The target is a lipoprotein SmpA/OmlA domain-containing protein from Xanthomonas.

Target sequence: MQTAQDFDATAWKSQRGVAFEDNTRIYMTEALKQVIHVGMRREDVIALLGPPDYTEKGEITSTDAYYLGISPYAADTQEYDIQYQDGKVVSHRTVQG

Starting antibody Fv, numbered sequentially along each chain: VH: QVQLQESGPGLVKPSETLSLTCTVSGFDVRFDFLHWVRQAPGKGLEWLGVINPLRITIYNTPFTSRLTISVDTSKNQFSLKLSSVTAADTAVYYCARARKKRFAHWGQGTLVTVSS VL: EIVLTQSPDFQSVTPKEKVTITCRASQSVGNDLHWYQQKPDQSPKLLIKHASTLESGIPSRFSGSGSGTDFTLTINSLEAEDAATYYCQQSSNGIATFGQGTKLEIK

A model of the two together, with the target as the first chain:
Amino acid sequence: MQTAQDFDATAWKSQRGVAFEDNTRIYMTEALKQVIHVGMRREDVIALLGPPDYTEKGEITSTDAYYLGISPYAADTQEYDIQYQDGKVVSHRTVQG
Amino acid sequence: QVQLQESGPGLVKPSETLSLTCTVSGFDVRFDFLHWVRQAPGKGLEWLGVINPLRITIYNTPFTSRLTISVDTSKNQFSLKLSSVTAADTAVYYCARARKKRFAHWGQGTLVTVSS
Amino acid sequence: EIVLTQSPDFQSVTPKEKVTITCRASQSVGNDLHWYQQKPDQSPKLLIKHASTLESGIPSRFSGSGSGTDFTLTINSLEAEDAATYYCQQSSNGIATFGQGTKLEIK
């Protein structure tokens, strides 16, 4: 299925804390991938997406995670992970935990 | 920062129900995979079960008839009940949070002794 | 059900030596095999995630390798504080399993 929707930051932000069965973030990830770029500053990403649901810090990188939902077989959480080094995006993707 | 802490009685009589609560901070119990693991004295780690964000539970096979895991979202807690206990259920009980199929966050553990 | 079998069950080790602990899965787990250290009266501590990735804050003398069914935890130049019990762990279909443990003691 193909979507042509532009990313709707207001809709994305409104989904923070919404229960996984009602959350619509999982449907926005293809549009999100088009607006997040390697090299973006973390503060600009947070201005666009709002605060992450949690952050994991490593030695040289950190990862902001945004909850999307739960896997189809209820085995783990789906998240959009945005990884930073020196405060700038180095990778971003949907992950299934 | 993520923290988990077990609480409950340290002594339970045989045939009664073992009941423990895990109080968490740094995350919301609604959105996580919440596990119980135990360790009998001098023995290895034994996984007991999990409750997921949809409130679906999966229990390790030996415990399916005796184990209940539940969540109290208003208190940001989850709980374990194990019925019909025997001395074989004496163990340190850990609550744990899993992400990406691994356990990075554990409670401190609480010893529960099953004794007459 | 996937069974994880560790070897050895117990090893008496000398500081500064290289130590190797193995974990064998009864079915392939890809790289979803994780290693934990547990010292007496403490909670387990995650050391290695996804077979070979070192967890933040863990000394570089620890390393992991393997995929599929055969996995190895290596401690290069053992230190006295590494005396502990080590566990491998996997999860599949929501079910977690641990190896039986490998206890390291210092000679």

All structures and outcomes here are computed predictions, plausible but unverified by measurement.

## Mutant 1

Q: The starting design has no reliably modelled position on the target, so its contacts are unknown. Do heavy R99D and K101F in CDR-H3, with light S91W in CDR-L3, improve recognition?

A: No, predicted recognition worsens, and the start remains the running best. The mutant cannot be placed reliably either, so no contacts explain the result.

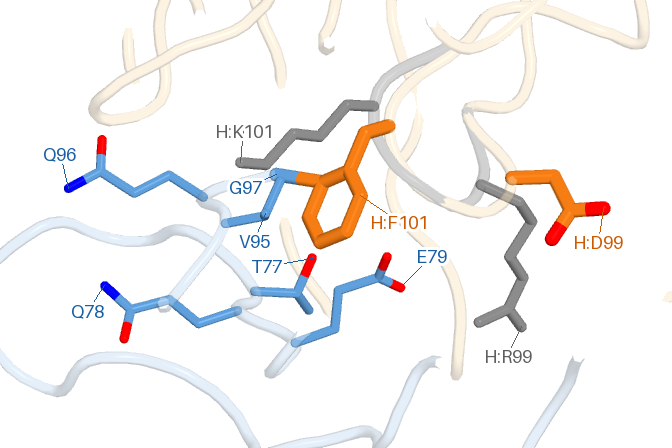
Heavy R99D and K101F near target E79, Q96 and G97, with the old binder laid onto the new pose; old side chains are gray, new ones orange and target residues blue. These views use one predicted model apiece and draw its polar contacts as dashes; the text counts only contacts that most of the models share.

## Mutant 2

Q: Heavy F33 lies in CDR-H1, its contacts likewise unknown. How would you characterise the impact of heavy F33Y on the bound state?

A: The modelled bound state is greatly stabilised, and this mutant becomes the running best. In a now well-defined complex, heavy Y33 hydrogen-bonds to target T77 and rests against target G97. Tyrosine adds only a hydroxyl, so that polar tip probably anchors the loop.

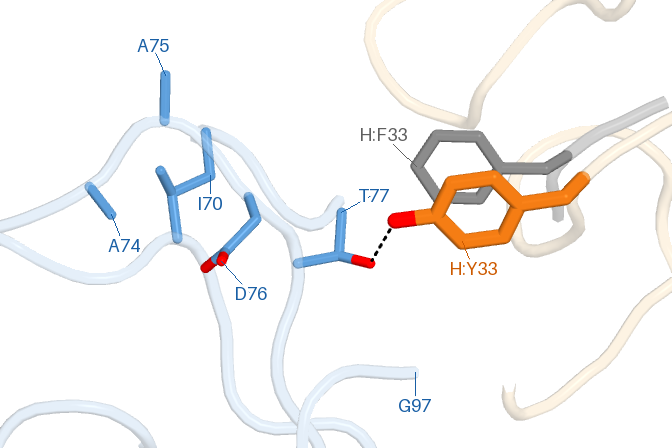
Heavy F33Y beside target D76, T77 and G97.

## Mutant 3

Q: Heavy R30, in CDR-H1, only grazes target G17. What verdict would you give heavy R30F?

A: Favourable; predicted binding goes up, and the substitution is carried forward. Heavy F30 lies against target A19, although heavy F31 loses touch with target V18. A nonpolar ring probably suits the alanine methyl on this target loop better than a flexible, charged chain does.

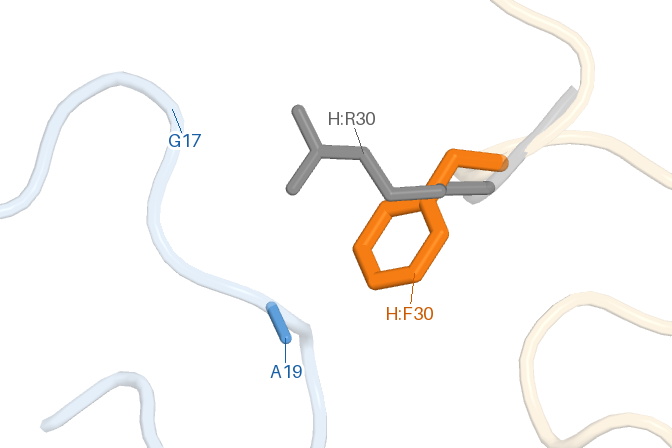
Heavy R30F near target G17 and A19.

## Mutant 4

Q: Heavy K100, in CDR-H3, hydrogen-bonds to target Y54 and forms salt bridges with target E56, E79 and D81. If the running best acquires heavy K100L, which direction would binding move?

A: Sharply downward, by prediction, so lysine stays. The antibody no longer settles into a definite position. Leucine can neither balance the acidic cluster nor donate a side-chain hydrogen bond, which likely removes a central anchor.

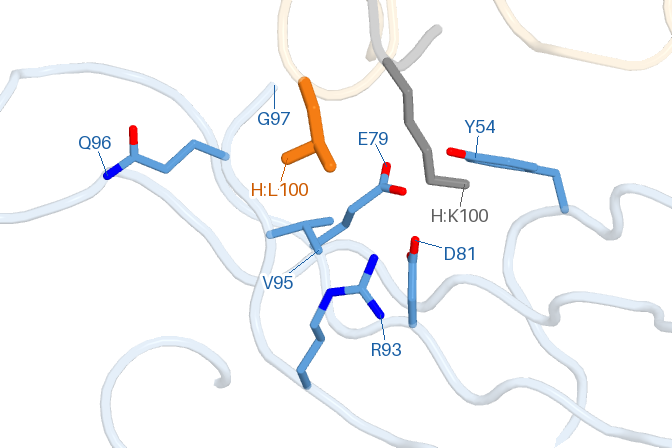
Heavy K100L with target Y54, E79 and D81.

## Mutant 5

Q: Heavy Y33 contacts target T77 and G97. Heavy R99 touches target Y54 and G97 and pairs with target E79, while light L54, in CDR-L2, has no stable partner. Do heavy Y33T, heavy R99W and light L54P confer improved recognition?

A: No, predicted recognition is far worse, and none is kept. No dependable complex emerges. Threonine may be too short, tryptophan too bulky, or proline disruptive to its loop, but their effects cannot be separated.

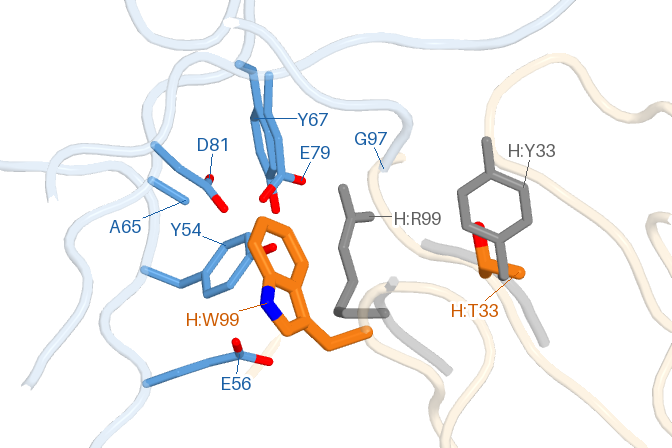
Heavy Y33T and R99W near target Y54, E79 and G97, with the mutant laid onto the earlier design's pose.

## Mutant 6

Q: Heavy Y33 hydrogen-bonds to target T77 and leans on target G97. How does heavy Y33V alone affect the bound state?

A: The modelled bound state is severely destabilised, so tyrosine stays. The antibody's placement becomes uncertain, probably because valine offers neither the reach nor the polar tip of tyrosine.

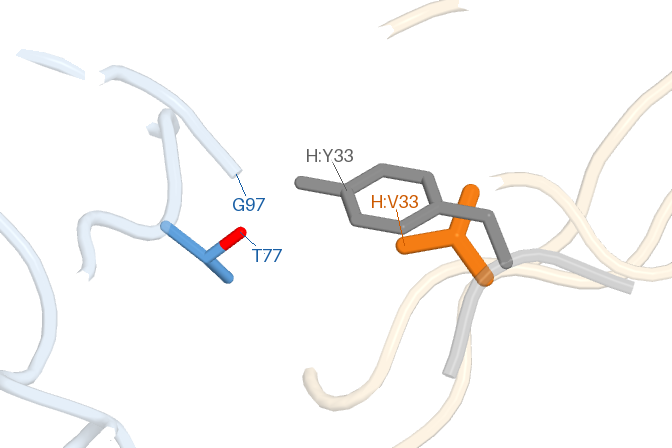
Heavy Y33V beside target T77 and G97.

## Mutant 7

Q: Heavy D32, in CDR-H1, brushes target Y67; heavy L54, in CDR-H2, rests on target I70; and heavy R99 engages target Y54, E79 and G97. What verdict would you give heavy D32N, L54I and R99D together?

A: Unfavourable; predicted binding goes down, and the running best stands. Heavy N32 still brushes target Y67, and heavy I54 reaches target E21 as well as I70. Heavy F31 regains target V18, and heavy Y33 adds packing and a hydrogen bond with target D76. However, heavy D99 keeps only the packing against target Y54 and brings a negative charge near target E56. Trading attraction for repulsion plausibly outweighs the gains, though that substitution is not isolated.

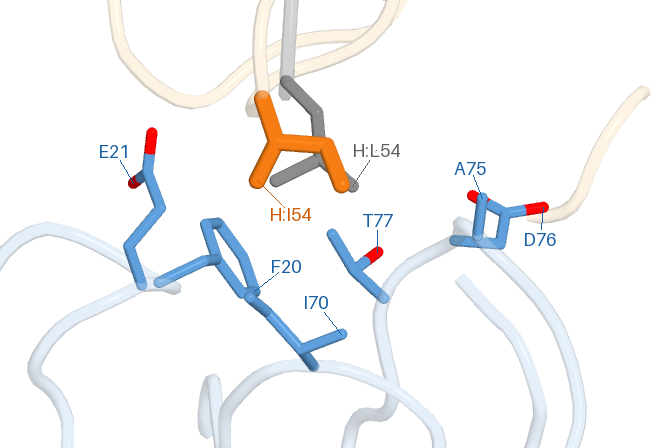
Heavy L54I among target F20, E21 and I70.

## Mutant 8

Q: Heavy R99 forms a salt bridge with target E79 and touches target Y54 and G97. Supposing the running best acquires heavy R99Q alone, which way would binding move?

A: Downward, in the prediction, and the substitution is dropped. Heavy Q99 touches only target Y54. The likely cost is giving up arginine's other contacts with nothing in return.

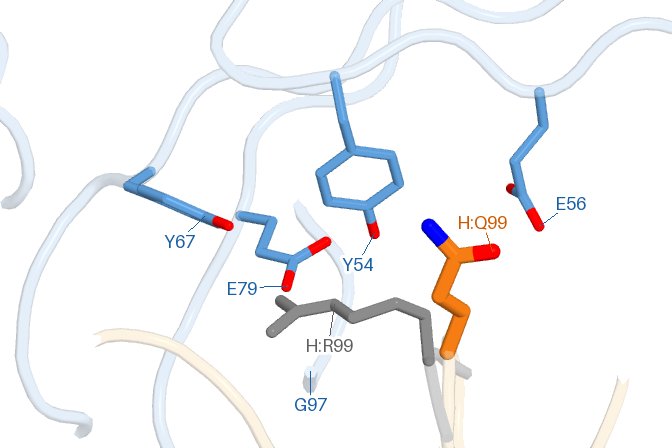
Heavy R99Q near target Y54, E79 and G97.

## Mutant 9

Q: Heavy F31, in CDR-H1, nestles against target G17, F20 and Y67, and heavy Y33 meets target T77 and G97. Light K49, in the framework, makes no lasting contact. Do heavy F31E, heavy Y33F and light K49R improve recognition?

A: No, predicted recognition worsens greatly, and all are discarded. The mutant has no trustworthy position on the target. Placing a charge against an aromatic patch and removing the tyrosine hydroxyl could both contribute.

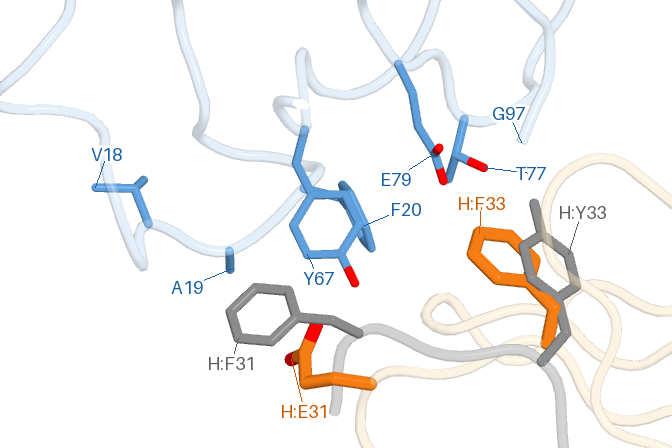
Heavy F31E and Y33F with target F20, Y67 and T77.

## Mutant 10

Q: Heavy F30 lies against target A19. How would you characterise the impact of heavy F30H on the bound state?

A: The modelled bound state is destabilised, so phenylalanine remains. Heavy H30 still meets target A19, so the contacts alone do not explain the drop. Its smaller, more polar ring may be a poorer partner for a methyl group.

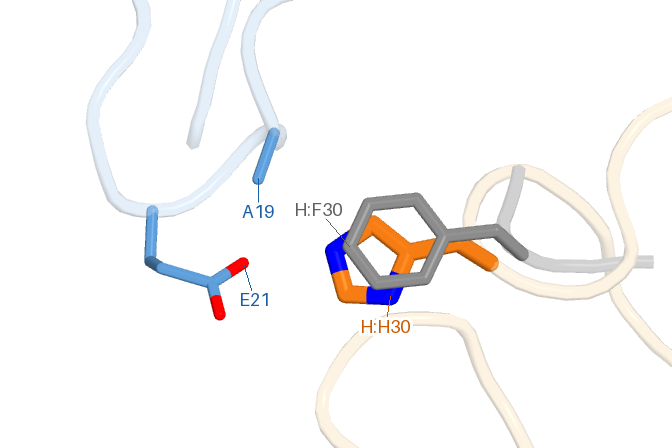
Heavy F30H beside target A19 and E21.

## Mutant 11

Q: Heavy D32 skims target Y67, heavy R99 engages target Y54, E79 and G97, and light S92, in CDR-L3, has no consistent partner. What verdict would you give heavy D32N, heavy R99L and light S92T?

A: Highly favourable; predicted binding rises greatly, and all three enter the running best. Heavy L99 gives up target E79 and G97 to sit against target Y54 and E56, while light K49 gains a salt bridge to target E56. Heavy N32 and light T92 remain as peripheral as their predecessors. Leucine's packing and the new charge pair may more than repay the lost one, but no substitution can be credited alone.

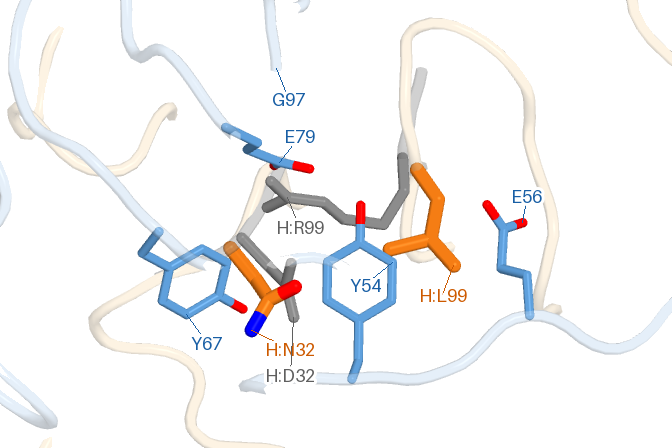
Heavy R99L and D32N near target Y54, E56 and Y67.

## Mutant 12

Q: Heavy Y33 contacts target T77 and G97. In CDR-L2, light E55 grazes target E59 and light S56 rests on target G58. If the running best acquires heavy Y33K, light E55Q and light S56L, where would binding move?

A: Probably nowhere; predicted binding stays about flat, and none is adopted. Heavy K33 forms a salt bridge with target D76 and hydrogen-bonds to the backbone of target G97. Light Q55 has no regular contact, while light L56 spans target K57, G58 and E59. Meanwhile, heavy K100 loses its bridge to target E56, and heavy K101 lets go of target Q96. Gains and losses may cancel, with lysine's long reach and polar end perhaps standing in for tyrosine's.

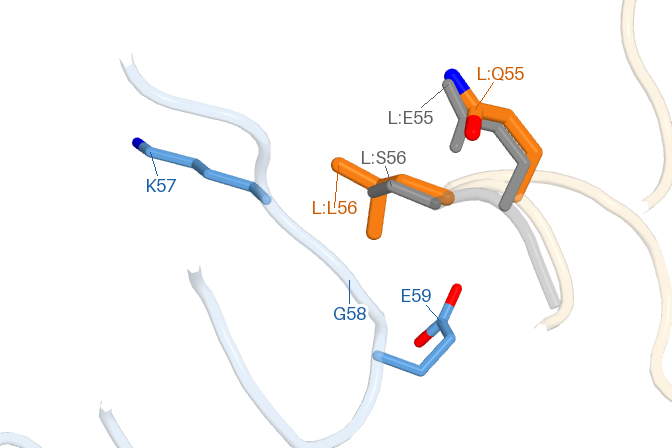
Light E55Q and S56L beside target K57, G58 and E59.

## Mutant 13

Q: Heavy Y33 meets target T77 and G97, heavy L99 lies against target Y54 and E56, and heavy K100 engages target Y54, E56, E79, D81 and V95. Do heavy Y33F, L99H and K100N confer improved recognition?

A: No, predicted recognition is much worse, and the running best is unchanged. The complex becomes too uncertain to assign contacts. Losing the hydroxyl and the lysine's charge are both likely causes, given mutants 2 and 4; histidine's share is unknown.

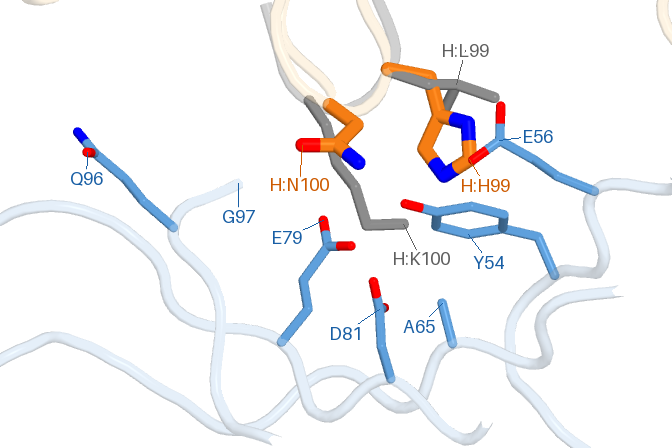
Heavy L99H and K100N near target Y54, E56, E79 and D81, with the mutant laid onto the earlier design's pose.

## Mutant 14

Q: Light S56 touches target G58. What impact does light S56D have on the bound state?

A: The modelled bound state is about as stable as before, and serine stays. Light D56 lies against target K57 but approaches the like-charged target E59, and heavy Y33 adds packing with target T77. A loop bearing both charges may offer aspartate little net advantage.

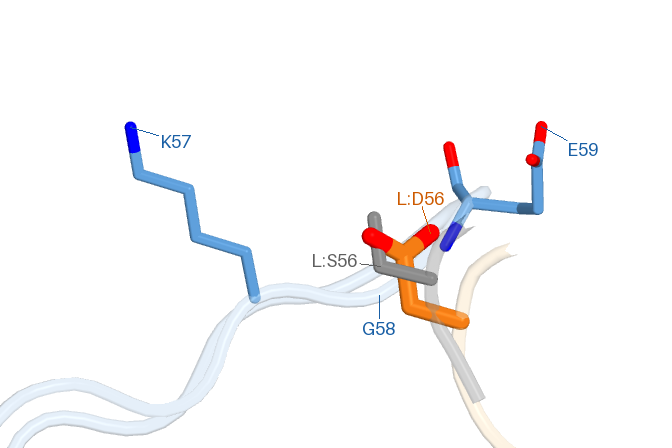
Light S56D near target K57, G58 and E59.

## Mutant 15

Q: Heavy Y33 still hydrogen-bonds to target T77 and rests against target G97. What verdict would you give heavy Y33F by itself?

A: Strongly unfavourable; predicted binding falls steeply, so tyrosine is retained. Heavy F33 lies among target I70, A74, A75, D76 and T77 without the hydrogen bond, and heavy K101 loses its hold on target Q96. As only the hydroxyl is removed, broader packing apparently cannot replace a polar anchor here.

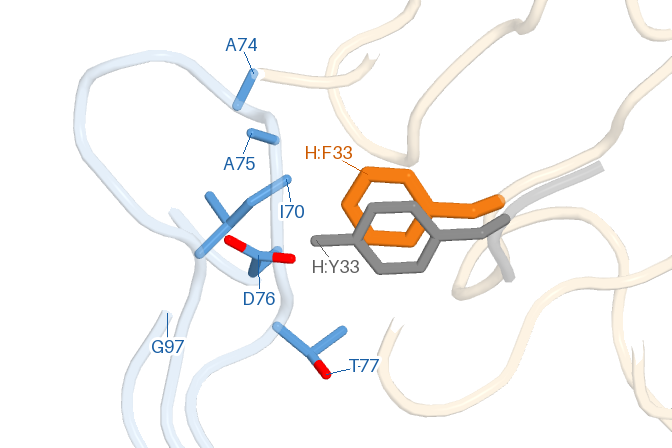
Heavy Y33F among target I70, A74, A75, D76 and T77.

## Mutant 16

Q: Light S56 sits against target G58. If the running best acquires light S56N, which direction would binding move?

A: Probably neither; computed binding is roughly level, and the substitution is not kept. Light N56 touches target K57 as well as G58. As with aspartate and leucine, contact with this loop seems to add little.

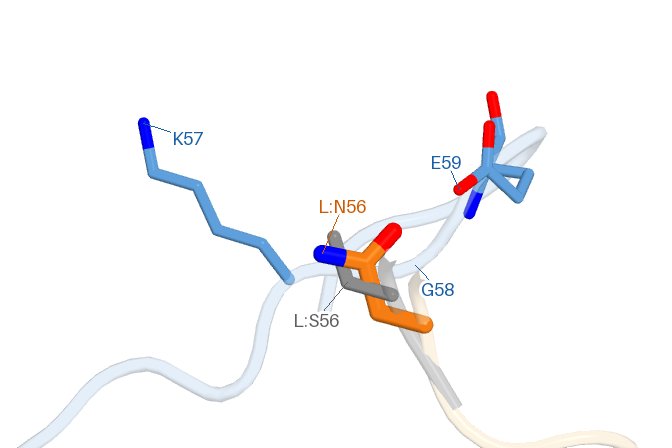
Light S56N beside target K57, G58 and E59.

## Mutant 17

Q: In the running best, heavy F31 fits against target G17, V18, F20 and Y67. Does heavy F31L improve recognition?

A: No; predicted recognition is essentially unaffected, and phenylalanine stays. Heavy L31 keeps all those partners except target V18. Heavy N32 gains a hydrogen bond to target Y67 and heavy Y33 packs against target T77, but light E55 nears the like-charged target E56 and light S56 leaves target G58. Leucine probably preserves enough hydrophobic cover, with the other shifts offsetting one another.

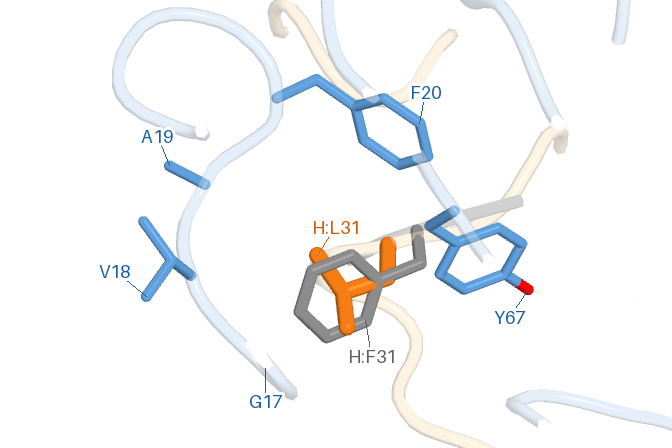
Heavy F31L with target G17, V18, F20 and Y67.

## What the target wants

The best design overall is mutant 11, predicted to bind far better than the start. It carries heavy R30F, D32N, F33Y and R99L, plus light S92T.

Final sequence: VH: QVQLQESGPGLVKPSETLSLTCTVSGFDVFFNYLHWVRQAPGKGLEWLGVINPLRITIYNTPFTSRLTISVDTSKNQFSLKLSSVTAADTAVYYCARALKKRFAHWGQGTLVTVSS VL: EIVLTQSPDFQSVTPKEKVTITCRASQSVGNDLHWYQQKPDQSPKLLIKHASTLESGIPSRFSGSGSGTDFTLTINSLEAEDAATYYCQQSTNGIATFGQGTKLEIK

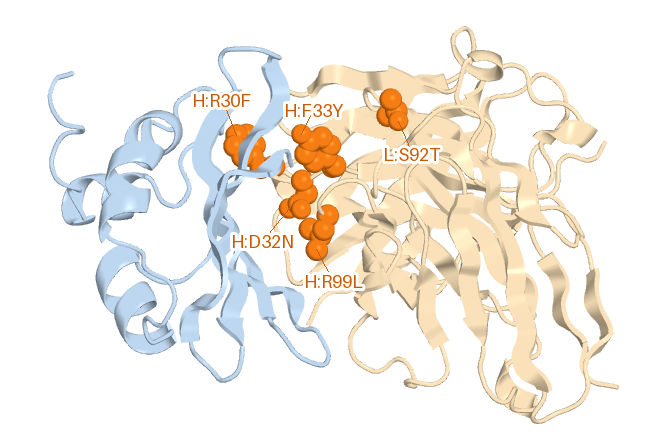
The whole final complex, with the target pale blue, the binder pale orange and side chains that differ from the start as orange spheres.

The predictions favour two polar anchors. Heavy K100 supplies a positive charge to the cluster of target E56, E79 and D81, with heavy R102 and light K49 also pairing with target E56. Heavy position 33 appears to need a long side chain with a polar tip, best supported by tyrosine reaching target T77; lysine is tolerated in the one combination tried.

Around these anchors, the predictions favour hydrophobic packing: phenylalanine at heavy 30 against target A19, and phenylalanine or leucine at heavy 31 against target F20 and Y67. Leucine at heavy 99, against target Y54, belongs to the best combination but is untested alone. Heavy P53, L54 and K101 and light G57 add further contacts, while light 56 accepts varied side chains without clear gain.

The predictions argue against phenylalanine or short side chains at heavy 33, an uncharged residue at heavy 100, arginine or histidine at heavy 30, and glutamine at heavy 99. Aspartate at heavy 99, beside the target's acidic cluster, is probably best avoided too.